# Mutating a minibinder against a DUF2093 protein

The target, a DUF2093 domain-containing protein from Hyphomicrobiales: MNRFEGPGAKEARIRYLDGDFQVASPGSFVRCAVTGESIPLDELKYWSVARQEAYVSATVSLAREIESNPAMRKR

The starting binder, 90 residues long: SKREKRKILFLLIKKELKKLLKENGVKISDEEINLITQALVVADEEGTIDFKKIAEYFGKAIKEGAVKAFSKVLPEAEEKIKELKKIVNQ

Backbone model:
């Protein structure tokens, strides 16, 4: 759980790109789209450009990709 | 800048990995290669590249045969990443 009371402590709005991201609205963190966990921007490493979603870990990112892509769920 | 170097490294690694996978007959989507490339960039930054774990991750996504193909490709990809990293960080 990541609760901030200080100045500038708010959720950022991010535009995700291949290998980079752009801050569309200032903030100090984003939330994992799967777990709801707060991710500080300096720790943000995994995201989907297609879904415009951030993820807390590689494991979560892969699980989300499998869930969202019916071809990948195929046996 | 640091972010710009990371972006350049991501794009170069993605391009080289795509080439290596194609040369080894591995069919891969753009979304899948983005996931692999992100994992490789993060593993490089943390100093811990775990090819076995990466191969296991993508085995679930692509089928058992693809896991074997990735395991074959990933050591060669590591050599290329080291070369690209030297170029970017000059």
């Amino acid at each position: 759980m990541n609760r901030f009371e200080g100045p500038g402590a708010k959720e950022a709005r991010i535009r995700y790109l291949d290998g980079d991201f752009q801050v569309a609205s200032p903030g100090s963190f984003v939330r994992c789209a799967v777990t709801g966990e707060s991710i500080p921007l300096d720790e943000l490493k995994y995201w989907s450009v297609a879904r415009q979603e951030a993820y807390v870990s590689a494991t979560v990112s892969l699980a989300r990709e499998i869930e969202s892509n019916p071809a990948m769920r195929k046996r | 800048s640091k972010r710009e170097k990371r972006k350049i490294l991501f794009l170069l690694i993605k391009k080289e990995l795509k080439k290596l996978l194609k040369e080894n007959g591995v069919k891969i989507s753009d979304e899948e290669i983005n996931l692999i490339t992100q994992a490789l960039v993060v593993a490089d930054e943390e100093g811990t590249i775990d090819f076995k774990k990466i191969a296991e991750y993508f085995g679930k996504a692509i089928k058992e045969g693809a896991v074997k193909a990735f395991s074959k490709v990933l050591p060669e990809a590591e050599e290329k990443i080291k070369e690209l990293k030297k170029i970017v960080n000059q």

The site on the target includes a loop and strand at D18 to D20, a stretch from K45 to A50, a helix from A58 to I66, and the tail beyond it. The binder's first helix faces the D18 region, its second runs past Y46 and the target helix, and its third reaches L62.

All structures and binding outcomes here are computed, not measured. Each mutant is made from, and compared with, the best design so far, called the template.

## R3Y+K7S+F10A

With R3Y+K7S+F10A, the complex is predicted to form less readily. In the template, the binder's R3 forms a salt bridge with target D20 and hydrogen-bonds to the F21 backbone, while K7 lies against D20 and F10 covers target D18 and G19. The mutant cannot be placed reliably. Removing positive charges and a ring beside an acidic patch is a plausible cause, and the template stays.

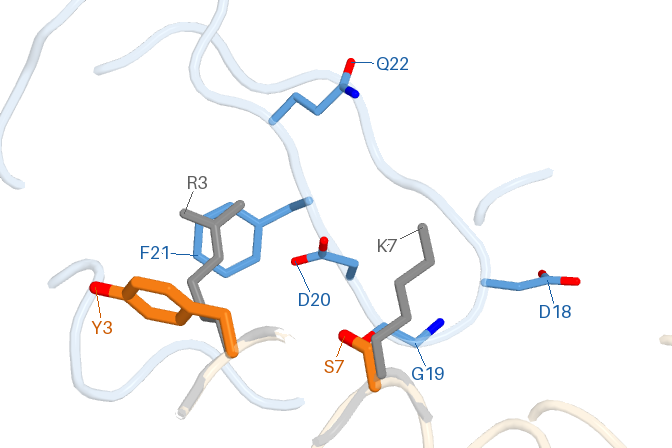
R3Y and K7S overlaid on the earlier pose near target D18 to Q22, with old side chains gray, new ones orange and target residues blue. In every panel, a dashed line is a polar contact in that particular model; the text counts only contacts that most of the models share.

## R3Q+L35E+A39V

Given R3Q+L35E+A39V, the model expects weaker binding and finds no convincing pose. Glutamine cannot keep binder R3's salt bridge, and valine adds bulk where A39 grazes target Y46. L35E puts an acid where leucine rested on target S61, L62 and E65, which might invite repulsion. None of the three is kept.

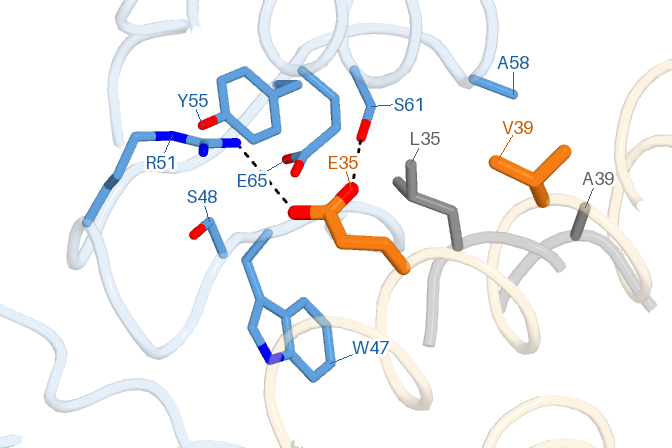
L35E and A39V with target W47, S48, S61 and E65 among the residues drawn.

## R6Q

On its own, R6Q appears to disfavor predicted binding. Binder R6 only brushes target K45, and the mutant's pose is uncertain, so the contacts do not explain the drop. Arginine stays.

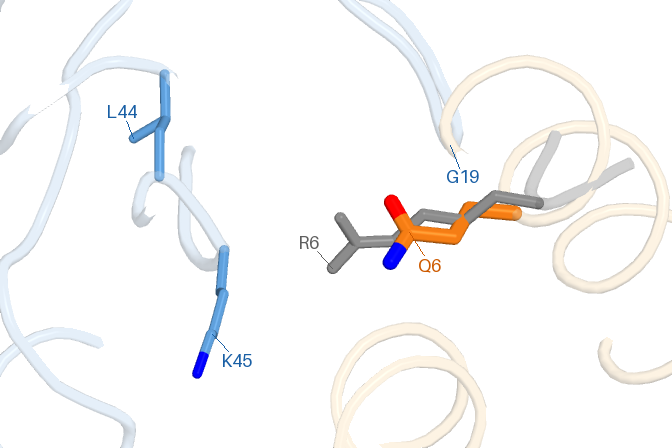
R6Q overlaid on the earlier pose, with target G19, L44 and K45.

## F10R+L11H+F58L

Per the model, binding moves downward after F10R+L11H+F58L, and the template is unchanged. Binder F10 covered target D18 and G19, L11 skimmed D18, and F58 leaned on target L62. Losing both aromatic rings may cost useful packing, but without a dependable pose the blame cannot be divided.

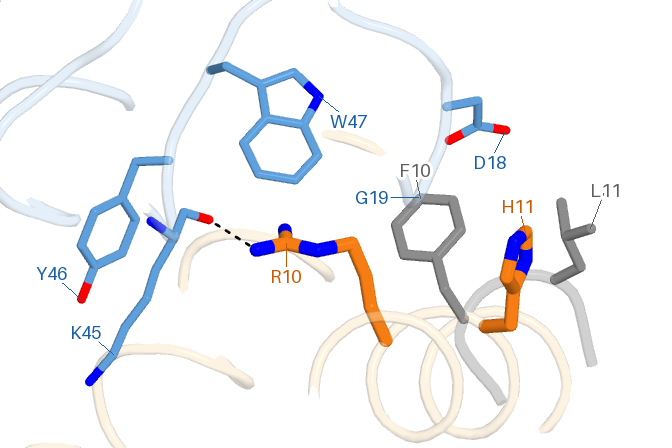
F10R and L11H with target D18, G19 and K45 to W47.

## I54V

Upon I54V, the complex is predicted to form about as readily. Binder I54 has no consistent contact with the target here, which may be why trimming a methyl group matters little, although the mutant's pose is uncertain. The template keeps isoleucine.

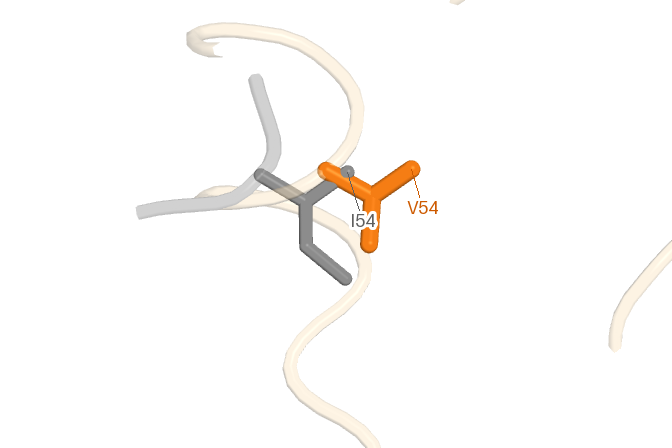
I54V, with no target residue close enough to draw.

## V42S

Given V42S, the model expects improved binding. The binder's valine sat against target K45 and Y46, whereas serine packs against Y46 alone. A small hydroxyl-bearing side chain may suit the space beside a charged lysine and a tyrosine better than a branched hydrocarbon, though no new hydrogen bond appears. This mutant becomes the template.

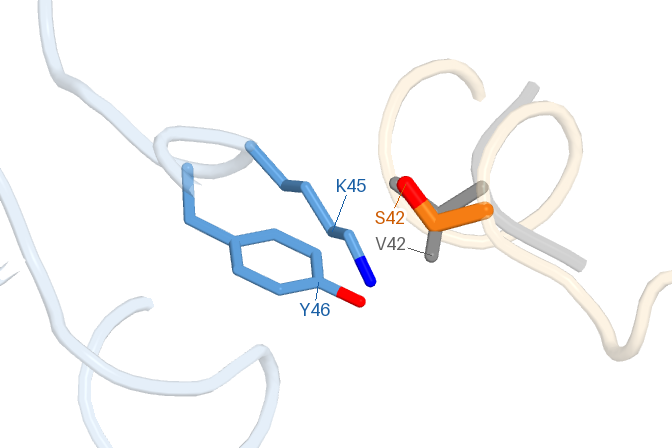
V42S beside target K45 and Y46.

## F10Q+E32M+S42I

Taken together, F10Q+E32M+S42I appears to strongly disfavor predicted binding. In the template, binder E32 touches target M72 and pairs with R75, a salt bridge methionine cannot make. The mutant also gives up the F10 ring and returns a branched hydrophobe to position 42, next to target Y46. No reliable pose emerges to separate these effects, and the set is dropped.

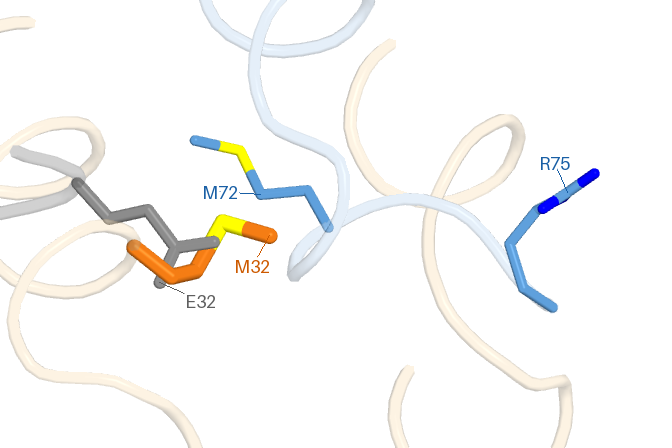
E32M with target M72 and R75.

## E32Q+D50E+A61S

Modelled binding moves upward after E32Q+D50E+A61S. Binder Q32 gives up the salt bridge to target R75 but keeps touching M72, and now packs against and hydrogen-bonds to target E65. That makes chemical sense: an amide can donate a hydrogen bond to an acid that glutamate would repel.

The longer E50 just reaches target A58 and T59, where D50 had no regular contact. Binder S61 only grazes M72, while alanine had packed against target I66 and M72. Elsewhere, binder E31 gains a hydrogen bond to target S48, and F58 meets M72. The credit belongs to the set, which joins the template.

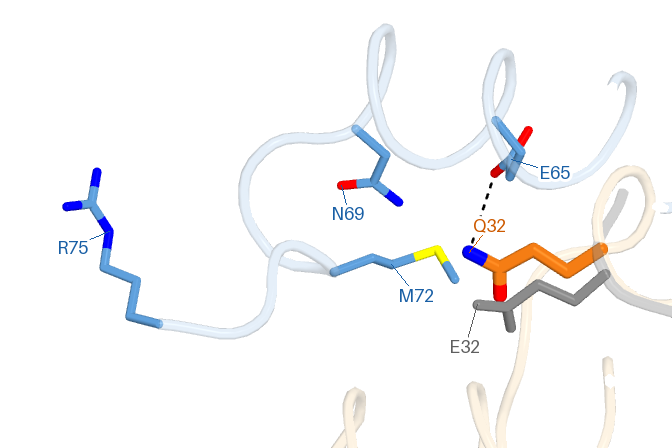
E32Q with target E65, N69, M72 and R75.

## E4R+E46D

With E4R+E46D, the complex is predicted to form more readily. Binder position 4 makes no lasting contact as either residue. At binder position 46, aspartate keeps the salt bridge to target K45 and adds packing and a hydrogen bond with target Y46. The shorter acid may be better placed to engage both, though an indirect effect of E4R is possible.

Binder Q38 also gains packing against target W47, while L35 slips away from target S61 and L62. Both mutations are carried forward.

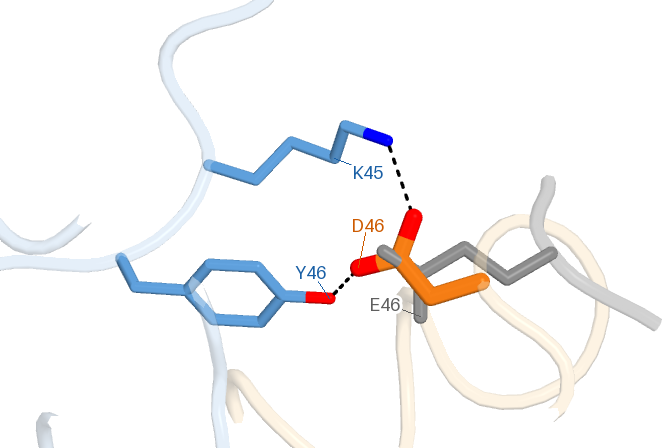
E46D with target K45 and Y46, the old binder overlaid on the new pose.

## F10M+E31F+Y57Q

Given F10M+E31F+Y57Q, the model expects much weaker binding and offers no trustworthy pose. Binder E31 hydrogen-bonded to target S48 and sat against S48 and A50. Phenylalanine would remove its like-charge encounter with target E65, but cannot make that bond. The mutant also loses the rings of F10 and Y57, the latter resting on target L62, A63 and I66. The template stands.

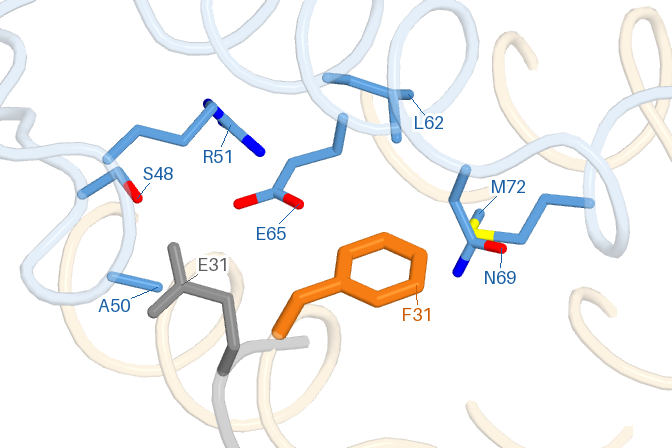
E31F with target S48, A50, R51 and E65 among the residues drawn.

## I62V

On its own, I62V appears neutral for predicted binding. Neither side chain at this binder loop position keeps contact with the target, consistent with the lack of effect. It is not adopted.

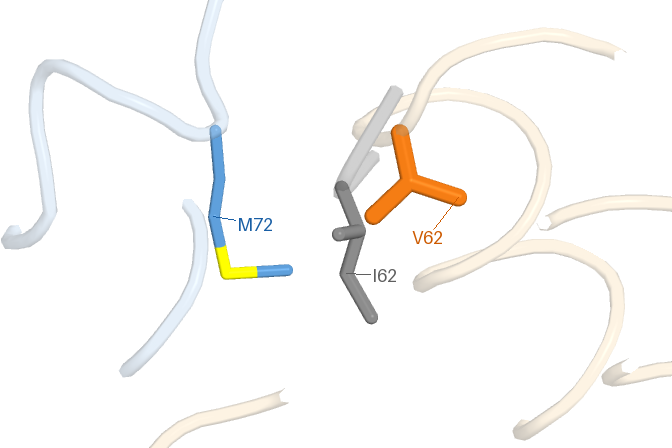
I62V with target M72.

## F51D+Y57E+K63P

Per the model, binding moves upward after F51D+Y57E+K63P, and the mutant becomes the template. Binder F51 had no sustained contact, but D51 forms a salt bridge with target K45 and both packs against and hydrogen-bonds to Y46. Once again, a short acid engages this lysine and tyrosine together. Binder E57 merely brushes target L62, giving up tyrosine's broader packing, and P63 grazes target A71 where lysine had no regular partner.

The whole pose shifts. Binder E31 gains a hydrogen bond to the target's V49 backbone, and L35 returns to target S61 and L62. Meanwhile, binder Q38 loses packing with W47, S42 loosens from Y46, and binder E45 loses a salt bridge to K45. D51 is an appealing explanation for the gain, but it is never tested alone.

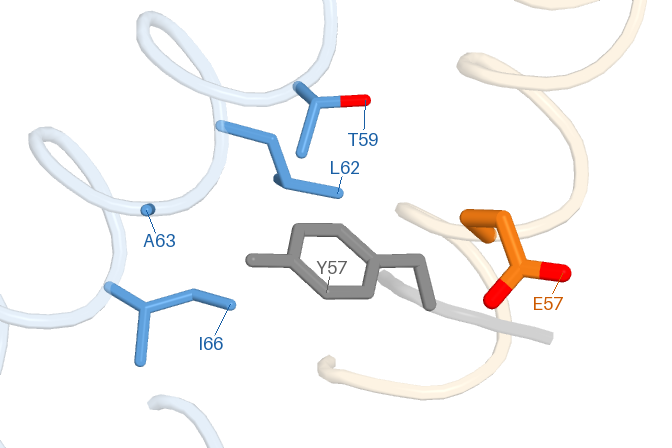
Y57E with target T59, L62, A63 and I66.

## R3F+F10L+S42P

Upon R3F+F10L+S42P, the complex is predicted to form far less readily, with no dependable pose. By now binder R3 has no steady partner, and S42 only skims target K45 and Y46. Leucine replaces F10's flat ring over target D18 and G19, and proline, lacking a backbone NH, may distort the binder's second helix. All three are discarded.

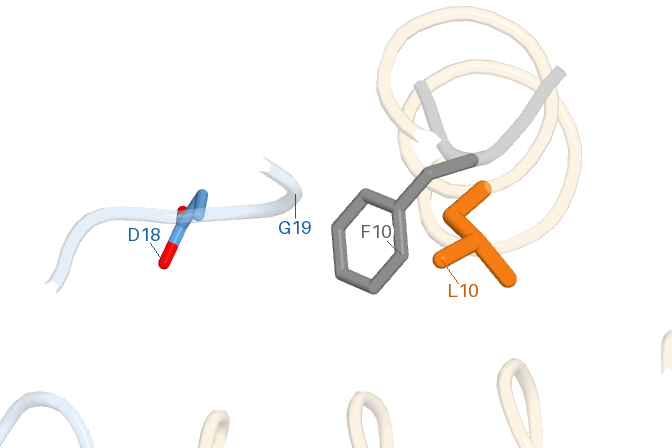
F10L overlaid on the earlier pose, with target D18 and G19.

## I13L

Given I13L, the model expects essentially unaltered binding. This swaps similar hydrophobes in the binder's first helix, and neither holds a contact with the target. The template keeps I13.

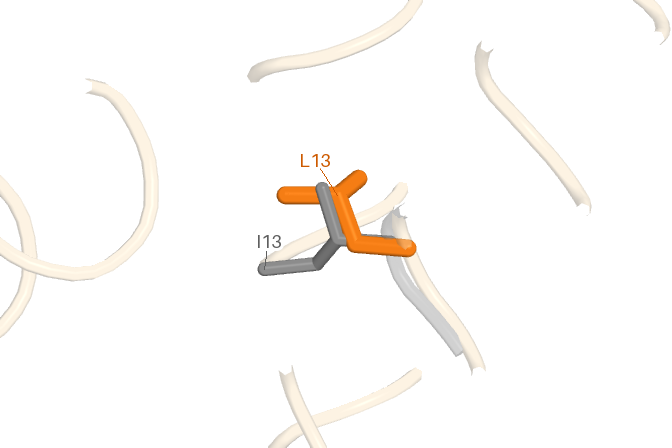
I13L, with no target residue near enough to show.

## A39I+D44E

As a pair, A39I+D44E appears to strongly disfavor predicted binding and is not kept. Binder A39 just brushed target Y46, whereas isoleucine presses against target A58. Binder position 44 has no steady contact either way.

Some contacts are gained: binder S42 with target Y46, D46 with K45, and I54 with T59. However, binder E31 loses its hydrogen bond to the V49 backbone, Q32 loses its bond to E65, and L35 leaves target S61. The larger residue may wedge the second helix out of position, in which case extra packing is poor compensation.

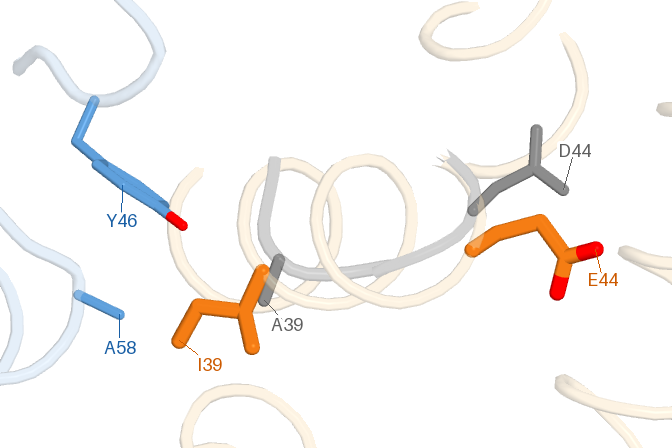
A39I and D44E with target Y46 and A58.

## A66Y+I81L

Modelled binding moves neither up nor down appreciably after A66Y+I81L. Both positions lie in the binder's fourth helix and lack steady target contacts before and after, which probably explains why even a large tyrosine is tolerated. The template is unchanged.

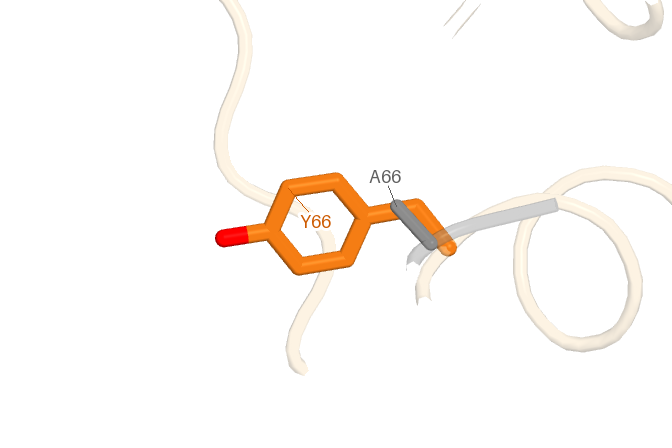
A66Y, with no target residue within drawing range.

## L35A+A39G+I54R

With L35A+A39G+I54R, the complex is predicted to form much less readily. Binder A35 touches only target E65, losing leucine's hold on S61 and L62, and G39 loses the light touch on Y46. Binder I54, which in this template rests on target A58 and L62, becomes an arginine that lies against target Y46, A58 and S61 and hydrogen-bonds to S61.

Binder Q32, E57 and F58 pick up packing, but Q32 parts from target E65 and E31 loses its bond to the V49 backbone. Stripping hydrophobic cover from target L62 may be the main cost, and glycine could also loosen the helix. The template stays.

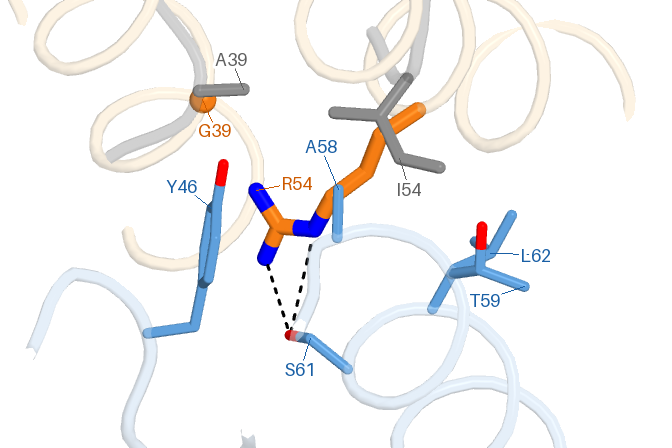
I54R and A39G with target Y46, A58, T59, S61 and L62.

## R6M+K14L+E31D

Given R6M+K14L+E31D, the model expects sharply diminished binding, and the set is rejected. Binder M6 loses arginine's slight contact with target K45. L14 still touches target D18 but cannot form lysine's salt bridge.

Binder D31 keeps the hydrogen bonds to target S48 and the V49 and A50 backbone, remains near E65, and adds a salt bridge to target R51. Binder D30 also moves clear of the like-charged D18. Since these changes look helpful, suspicion falls on replacing K14's charge with a hydrophobe beside an acid. R6M could contribute too, as R6Q alone lowered predicted binding.

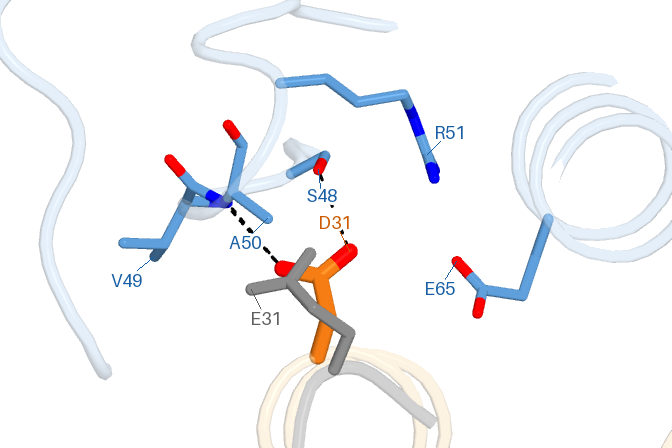
E31D with target S48, V49, A50, R51 and E65.

## The final design

The best design overall carries E4R+E32Q+V42S+E46D+D50E+F51D+Y57E+A61S+K63P. Its predicted binding is far better than the starting binder's, and its interface is modelled with confidence.

Final sequence: SKRRKRKILFLLIKKELKKLLKENGVKISDEQINLITQALVSADEDGTIEDKKIAEEFGKSIPEGAVKAFSKVLPEAEEKIKELKKIVNQ

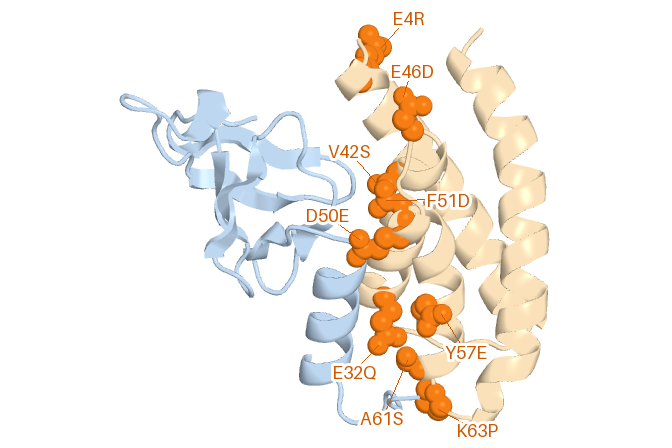
The final complex, with the target pale blue, the binder pale orange and side chains that differ from the start as orange spheres.

## What the predictions favor against this target

At the target's acidic D18 to D20 patch, the predictions favor positive charges and a flat ring. Binder K7 pairs with D20, K14 pairs with D18, N34 hydrogen-bonds to D18, and F10 covers D18 and G19. Every mutant lacking F10 fares worse, though each carries other mutations too.

Along target K45 to A50, polar side chains are favored. Binder D51 engages K45 and Y46, Q38 lies on Y46 and bonds to the W47 backbone, and E31 bonds to S48 and the backbone beyond. At nearby binder position 42, serine is preferred to valine.

The target helix appears to want a hydrophobic center with polar edges. Binder L35, I54 and F58 surround target L62, while Q32 hydrogen-bonds to E65 and E50 to S57 and T59. Toward the target's tail, binder F58 meets M72, and K60 and S61 make backbone hydrogen bonds with R75 and R73.

The predictions argue against R6Q and, on the weaker evidence of combined mutations, against losing F10, K14 or L35, replacing A39, or putting isoleucine or proline at binder position 42. They give little reason for conservative swaps away from the interface. Above all, they caution against accepting a new contact that comes at the expense of the existing hydrogen bonds and packing.